Shaping a nanobody against a DUF4232 protein

How does a binder cover exposed hydrophobic side chains while also satisfying the charges and backbone groups between them? That is the problem posed by this patch of strands and loops on a DUF4232 domain-containing protein from Embleya.

Target: MTTPNASARPVGCPESGLRITAEEPDAAMGLRATSLTMVNCGDTTRTVTGYPGIRVLDAEQAALDVEIEPGAASILTMENFQAEPRPVTLRPGERAISAVAWRNTVTDGAGAARNGRYLDVAPLPGQSRQQIAIPGGIDLGNTRRLGMGPWHTAG

Starting nanobody: QVQLQESGGGLVQAGGSLRLSCAASGTIFNILLLGWYRQAPGKERELVAGIFVNNIANYADSVKSRFTISRDNAKNTVYLQMNSLKPEDTAVYYCAATTITYRMDHYWGQGTQVTVSS

A model of the two together, with the target as the first chain:
Amino acid sequence: MTTPNASARPVGCPESGLRITAEEPDAAMGLRATSLTMVNCGDTTRTVTGYPGIRVLDAEQAALDVEIEPGAASILTMENFQAEPRPVTLRPGERAISAVAWRNTVTDGAGAARNGRYLDVAPLPGQSRQQIAIPGGIDLGNTRRLGMGPWHTAG
Amino acid sequence: QVQLQESGGGLVQAGGSLRLSCAASGTIFNILLLGWYRQAPGKERELVAGIFVNNIANYADSVKSRFTISRDNAKNTVYLQMNSLKPEDTAVYYCAATTITYRMDHYWGQGTQVTVSS
């Protein structure tokens, strides 16, 4: 019984070394938002520049047809969403943060309202996604749009 | 942290007008939404009006044609012009702010009394 141990990664750390979590969403007048935290749980320094790769999944874990908008300009006007991406370098234990926002708007003629249950998030598009259950769900209305900010250092 | 200071409350006869002001201070650059809530005796606090940083305003149905919310971004101040006041508008009016950085945070003023006599 041999267990190779080339690194001391904690249980639940993805092979990439970057674990993503989300907070419970909050709301203001139909706007919803939650933060995403990406921690370097590995043993090497990683640098990311850009936006998370996101899909929205329903209760059956099937992808919803949702437009994912970098910068979220159609959803809200706030600097932390509209800022240009900058390199974020994470040593082991350090964190990056991003945010997602959506509105629960329902307009006539745009079809049925959609409700997500999970965000399926990668550190960058094209990388392996991590499925995150969102308490209370993702009430997208029928506009089918979710916006995101770029990764920033967490301070 | 955001601090909110209301002013402009008072006693007014039905049909009259008042203008409430709320000045925001502190770490104000992340304010997404400023607004007014009210609470009458024995009732729950309810939204009256809110205005986003891009000047999109929302109103409760009960005040829609009578109240106007506006903001002065240079002064970080929000105003509520209340016209055609009715006795049922009597309440403590609270200024509220919502900030967003990575998450929302919500802040409240101390409240200002509006009393509308019949």

Every structure and effect here comes from a computed model of the interface, not a measurement. Numbering is sequential along each chain, with no antibody scheme, and all mutations are in the binder.

1. Binder Asn30 grazes target Met78, while binder Leu32 lies against target Leu31, Leu76 and Met78. In CDR3, Tyr102 meets target Ile97 and His152 and shares a backbone hydrogen bond with target Ser35. Would a variant with p.Asn30Asp, p.Leu32Phe and p.Tyr102Asn lose grip?

Prediction: Yes, its grip would loosen greatly, so the starting design remains the current lead. No reliable pose emerges to show which mutation is responsible.

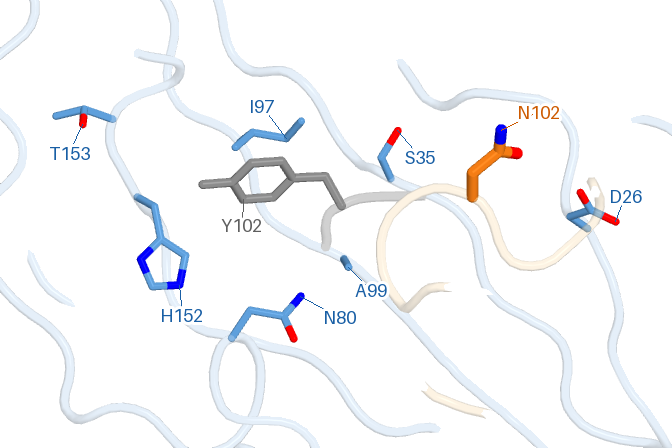
p.Tyr102Asn laid onto the earlier pose near target Ser35, Ile97 and His152, with the old side chain gray, the new orange and the target blue. Only one of the repeated predictions is pictured each time, with dashes for its possible hydrogen bonds; the discussion ignores those that don't recur across predictions.

2. Asn30 in CDR1 and Thr98 in CDR3 only brush target Met78 and Ala28, respectively. Could p.Asn30Phe and p.Thr98Phe cost some grip?

Prediction: Yes, a great deal. The binder cannot be placed confidently; perhaps one or both rings lack room.

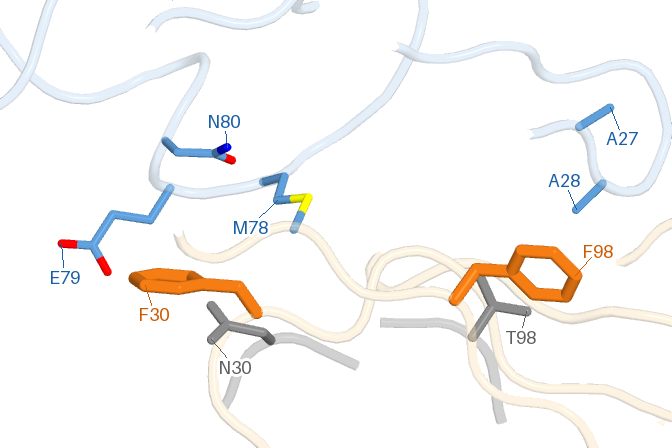
p.Asn30Phe and p.Thr98Phe near target Ala28 and Met78.

3. Binder Leu32 and Ile100 share target Leu76 and Met78, and binder Tyr102 pairs with target Ser35. Would a variant with p.Leu32Met, p.Ile100Val and p.Tyr102Leu bind the target better or worse than the current lead?

Prediction: Neither; about the same, and the current lead stays. The pose shifts and all three positions lose contacts, but framework Tyr37 reaches target Met29. Such gains elsewhere may compensate.

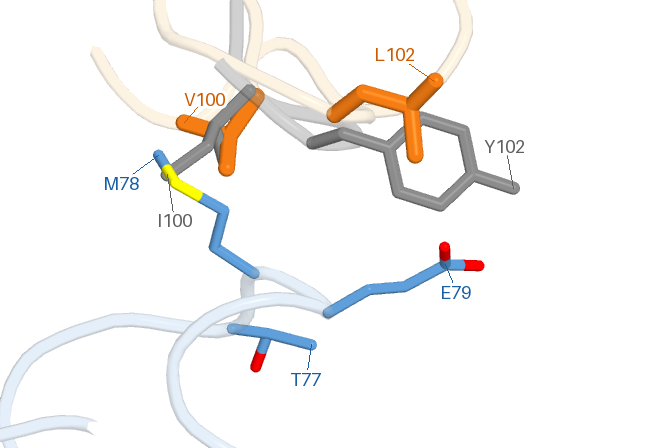
p.Tyr102Leu and p.Ile100Val near target Thr77, Met78 and Glu79.

4. Met104 in CDR3 rests on target Asp26, Ala27, Ala28, Leu31 and Arg32. Is binding impaired by p.Met104Leu?

Prediction: Not at all; it is enhanced, and this becomes the current lead. The leucine contacts target Asp26, Ala27 and Ala33. Branched and less flexible than methionine, it may settle against these strands at less cost.

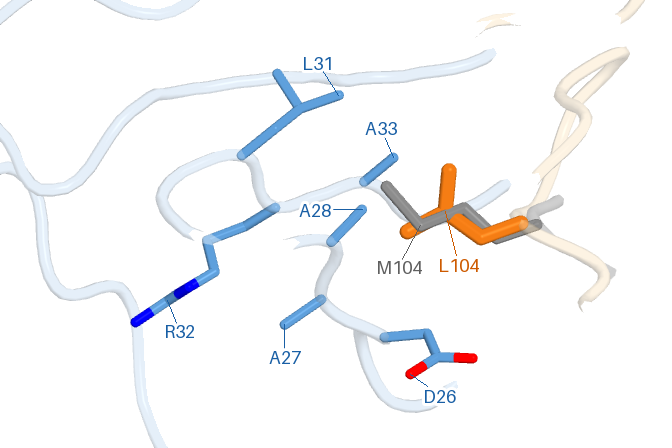
p.Met104Leu near target Asp26, Ala27 and Ala33.

5. In CDR1, Leu32 touches target Leu31 and Leu76, its neighbor Leu33 covers target Ala28 and Met29, and binder Leu34 has no steady partner. Should we expect p.Leu32Asn, p.Leu33Ala and p.Leu34Glu to leave binding intact, or change it?

Prediction: Change it, much for the worse. The asparagine hydrogen-bonds to the target's Thr77 backbone, the alanine keeps target Met29, and the glutamate hardly reaches that methionine. An unpaired charge in greasy surroundings is a plausible liability.

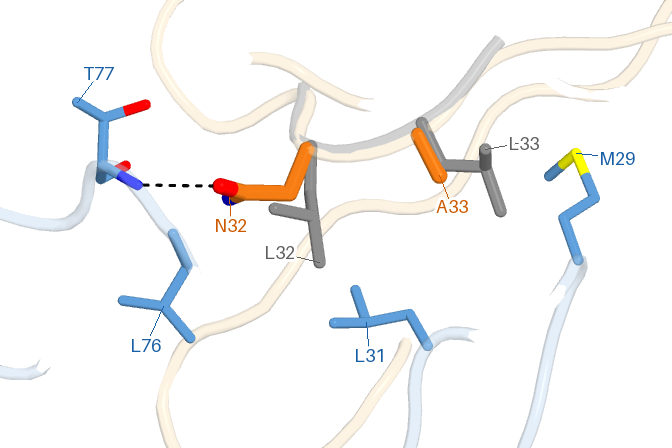
p.Leu32Asn and p.Leu33Ala near target Met29, Leu76 and Thr77.

6. Binder Leu32 and Leu33 still cover that hydrophobic patch, while Asn54 in CDR2 makes no lasting contact. Would a variant with p.Leu32Asn, p.Leu33Ala and p.Asn54Asp lose grip?

Prediction: No, its grip would tighten, and all three join the current lead. In a shifted pose, binder Asn32 bonds to the target's Thr77 backbone, the alanine meets target Met29 and Leu31, and binder Asp54 forms a salt bridge with target Arg103. The contrast with trial 5 may reflect that bridge, keeping binder Leu34, or both.

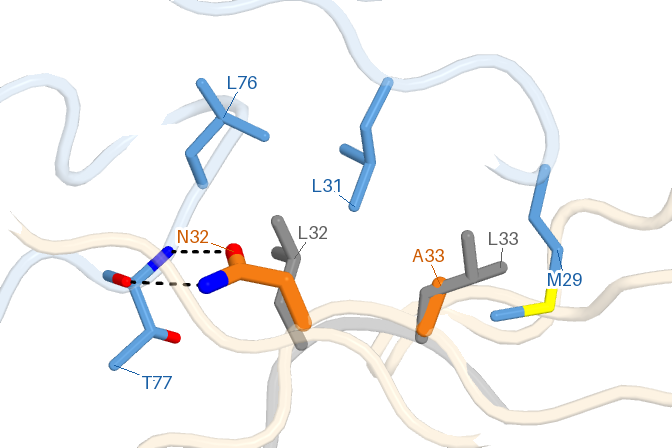
p.Leu32Asn and p.Leu33Ala near target Met29, Leu31 and Thr77.

7. Binder Phe29 skims target Thr77. Binder Tyr102 now lies on target Phe81, Ile97, Ser98 and Ala99. Could p.Phe29Ser and p.Tyr102Gly cost some grip?

Prediction: Yes, the grip loosens. The serine finds no steady partner and the glycine merely brushes target Met78. Losing the tyrosine's broad packing surface is the likelier cause.

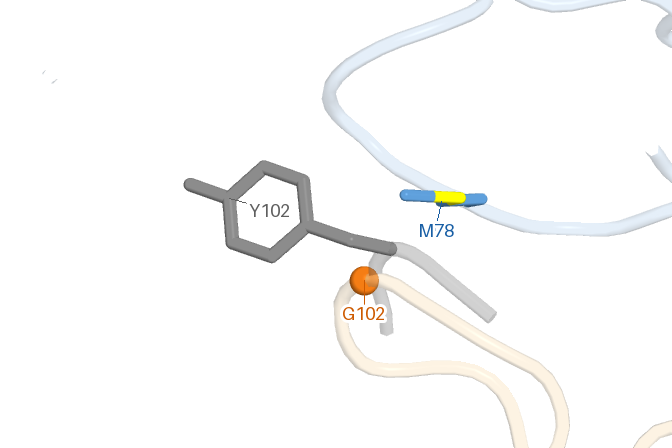
p.Tyr102Gly near target Met78.

8. Binder Asp54 pairs with target Arg103; in CDR3, Thr98 touches target Leu31 and Ile100 covers target Leu76 and Met78. Would a variant with p.Asp54Gln, p.Thr98Leu and p.Ile100Ser bind the target better or worse than the current lead?

Prediction: Far worse. The leucine adds target Ala28 and Met29, but the glutamine makes no salt bridge and the serine keeps only target Met78. Lost charge pairing and hydrophobic cover probably outweigh the gain.

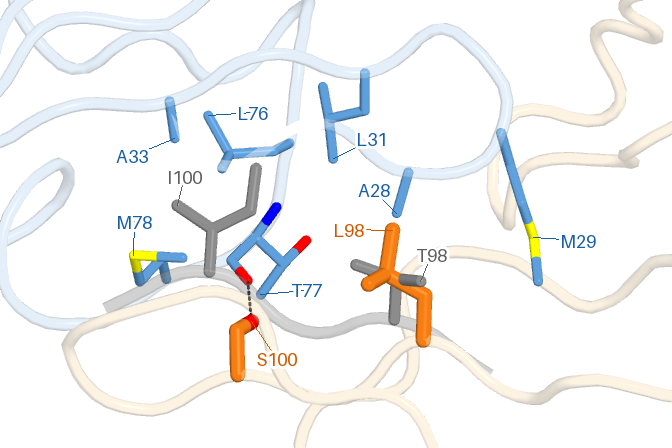
p.Ile100Ser and p.Thr98Leu near target Met29, Leu76 and Met78.

9. Binder Gly35 sits just within reach of target Met29. Is binding impaired by p.Gly35Lys?

Prediction: Yes, severely. No dependable pose remains, suggesting that a long, charged side chain does not fit where glycine sits.

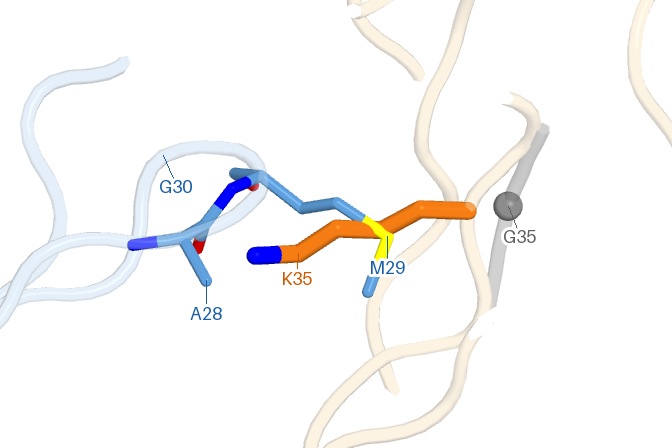
p.Gly35Lys laid onto the earlier pose near target Ala28, Met29 and Gly30.

10. Phe52 in CDR2 presses on target Gly30, Leu31 and Arg103. Binder Ala97 grazes target Met29, and binder Thr98 meets target Leu31. Should we expect p.Phe52Ser, p.Ala97Leu and p.Thr98Ser to leave binding intact, or change it?

Prediction: Change it, sharply for the worse. The pose is too uncertain to interpret, though a missing ring or a crowded leucine could contribute.

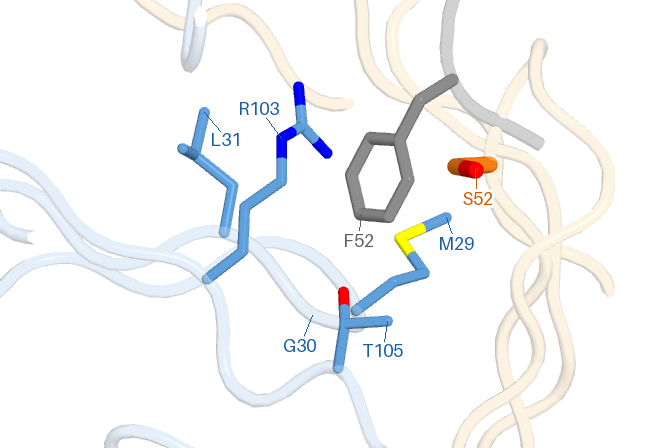
p.Phe52Ser near target Gly30, Leu31 and Arg103.

11. Binder Asn32 bonds to target Thr77, binder Leu34 brushes target Met29, and binder Tyr102 covers target Phe81 and Ile97. Would a variant with p.Asn32Asp, p.Leu34Glu and p.Tyr102Gly lose grip?

Prediction: Yes, its grip would loosen greatly. The aspartate still hydrogen-bonds to target Thr77, but the glutamate and glycine make only glancing contacts. Removing a ring while adding charges near hydrophobic surface may be doubly costly.

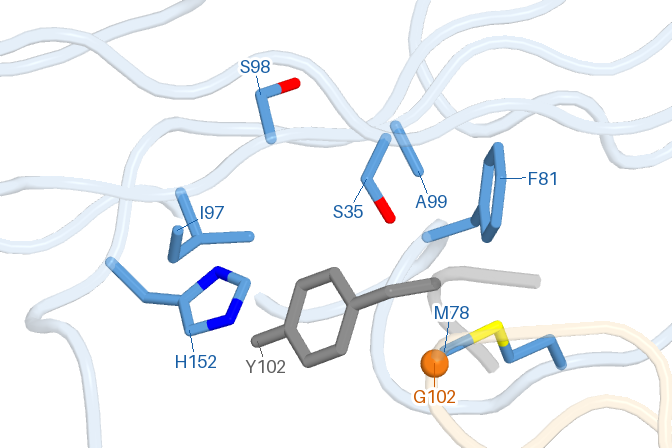
p.Tyr102Gly near target Ser35, Phe81 and Ile97.

12. Binder Phe29 skims target Thr77, while binder Phe52 and Tyr102 hold their patches around target Leu31 and Ile97, respectively. Could p.Phe29Lys, p.Phe52Leu and p.Tyr102Leu cost some grip?

Prediction: Yes, the grip loosens. The lysine has no stable contact, binder Leu52 keeps target Leu31 and Arg103, and binder Leu102 scarcely reaches target His152. Leucine may replace these rings incompletely, although trial 3 tolerates Leu102 in another setting.

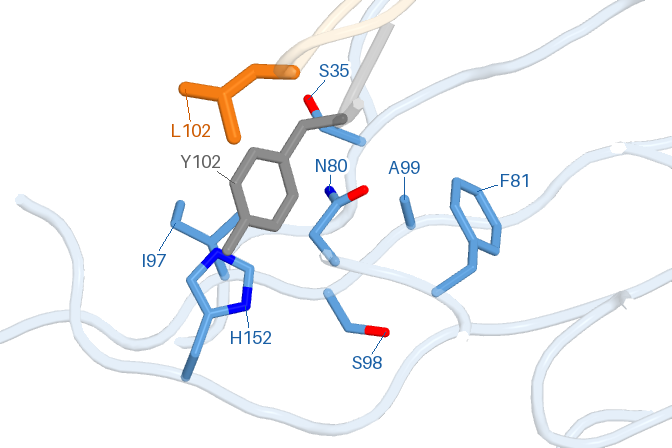
p.Tyr102Leu near target Phe81, Ile97 and His152.

13. Binder Thr98 rests on target Leu31, and binder Ile100 on target Leu76 and Met78. Would a variant with p.Thr98Val and p.Ile100Tyr bind the target better or worse than the current lead?

Prediction: Better, and both mutations are carried forward. The valine meets target Ala28 and Met29, while binder Tyr100 keeps the old partners and adds target Ala33 and Phe81. Together they may bury enough hydrophobic surface to outweigh binder Tyr102 losing its bond to target Ser35.

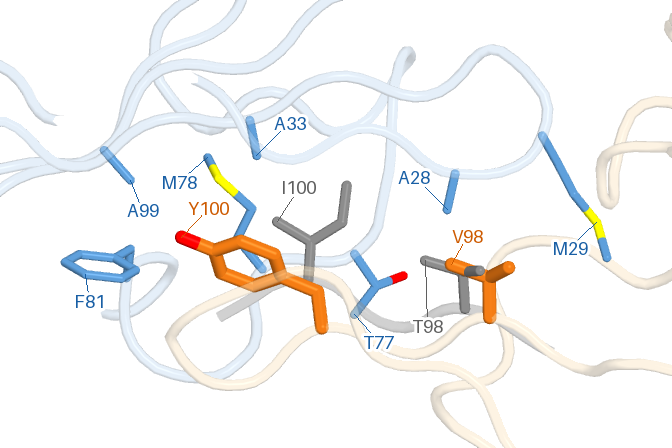
p.Ile100Tyr and p.Thr98Val near target Ala28, Met29, Met78 and Phe81.

14. Binder Asn32 touches target Leu76 and bonds to the target's Thr77 backbone; binder Phe52 spans target Gly30, Leu31, Arg103 and Thr105. Is binding impaired by p.Asn32Gly and p.Phe52Ser?

Prediction: Yes, heavily. Both new residues engage only target Arg103, the glycine through a backbone hydrogen bond, and binder Asp54 loses its salt bridge. The original side chains may help position that charge pair.

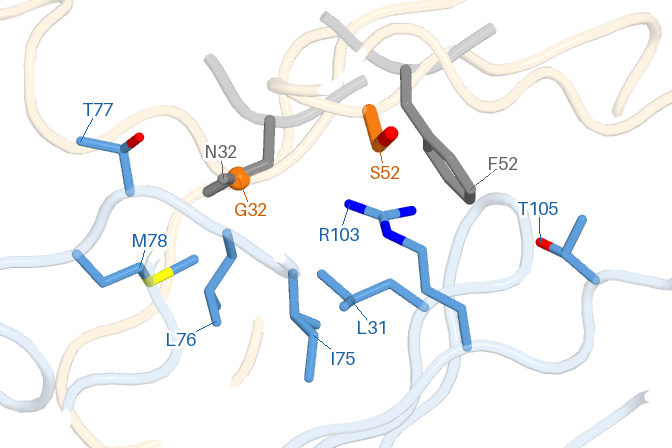
p.Asn32Gly and p.Phe52Ser near target Leu31, Thr77 and Arg103.

15. Binder Asn32 and Phe52 start with the same contacts as before trial 14, and binder Leu34 grazes target Met29. Should we expect p.Asn32Tyr, p.Leu34Met and p.Phe52Thr to leave binding intact, or change it?

Prediction: Change it, much for the worse. The tyrosine hydrogen-bonds to target Arg103 in place of target Thr77, the methionine stays peripheral, and the threonine only skims target Arg103. Added bulk at binder position 32 and lost packing at 52 are both suspects.

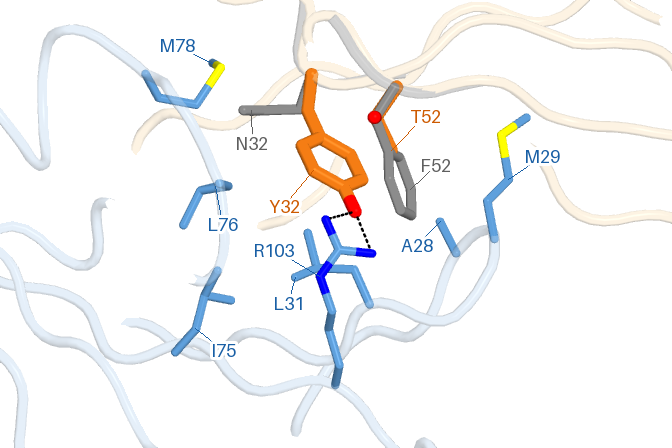
p.Asn32Tyr and p.Phe52Thr near target Leu31, Leu76 and Arg103.

16. Binder Asn32 sits against the target loop at Leu76 and Thr77. Would a variant with p.Asn32Tyr alone lose grip?

Prediction: Yes, its grip would loosen greatly. The tyrosine keeps both partners and the bond to the target backbone, so local contacts do not explain the drop. Binder Phe52, Tyr102 and Arg103 each lose a contact, hinting that the ring unsettles the wider fit.

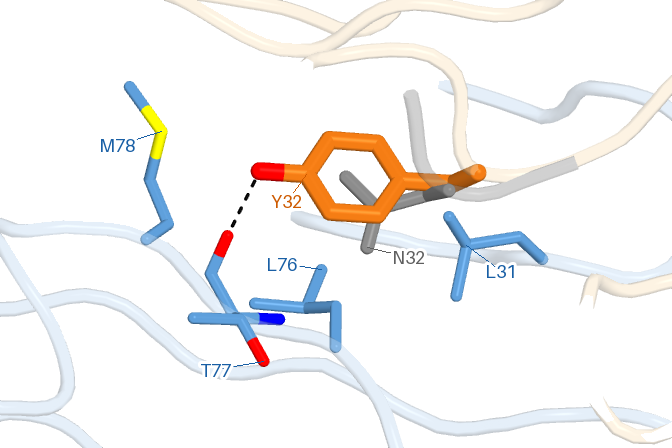
p.Asn32Tyr near target Leu76 and Thr77.

17. Binder Leu34 makes only faint contact with target Met29. Could p.Leu34Val cost some grip?

Prediction: No, the grip stays about as before, and the current lead is unchanged. Valine touches target Met29 just as lightly and probably preserves the position's hydrophobic character.

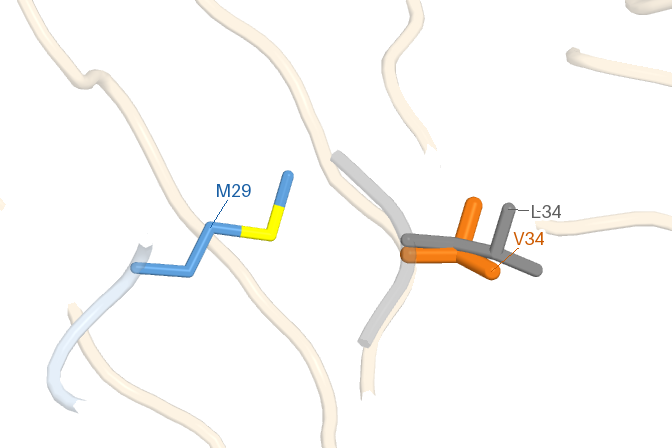
p.Leu34Val near target Met29.

The best design overall carries p.Leu32Asn, p.Leu33Ala, p.Asn54Asp, p.Thr98Val, p.Ile100Tyr and p.Met104Leu. It is predicted to bind far better than the start, with a confidently modelled interface.

Final nanobody: QVQLQESGGGLVQAGGSLRLSCAASGTIFNINALGWYRQAPGKERELVAGIFVDNIANYADSVKSRFTISRDNAKNTVYLQMNSLKPEDTAVYYCAAVTYTYRLDHYWGQGTQVTVSS

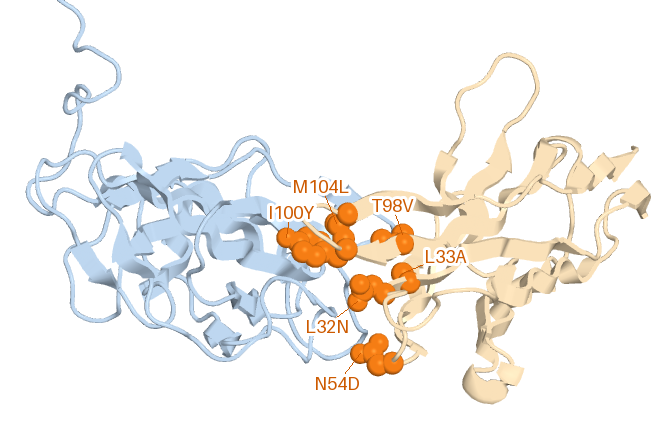
The final complex, with the target pale blue, the binder pale orange and the mutated side chains as orange spheres.

So what does this target want? The predictions favor hydrophobic cover from CDR3: Val98 on target Ala28 and Met29, Tyr100 across target Leu76, Met78 and Phe81, Tyr102 against target Phe81 and Ile97, and Leu104 along the strands. Binder Ala33, Tyr37 and Leu47 also gather around target Met29, while the binder's aromatic Phe52 covers target Gly30 and Leu31.

They also favor well-placed polar partners: a compact Asn32 for the target's Thr77 backbone, an acidic Asp54 for target Arg103, and the binder's own Arg103 for target Asp26. Of the retained mutations, only p.Met104Leu is tried alone, so the others share the credit for their predicted gains.

The predictions argue against tyrosine at binder position 32 and lysine at 35. Less certainly, since the remaining evidence comes from combined mutations, they also disfavor glutamate at 34, small polar residues at 52 and glycine at 102.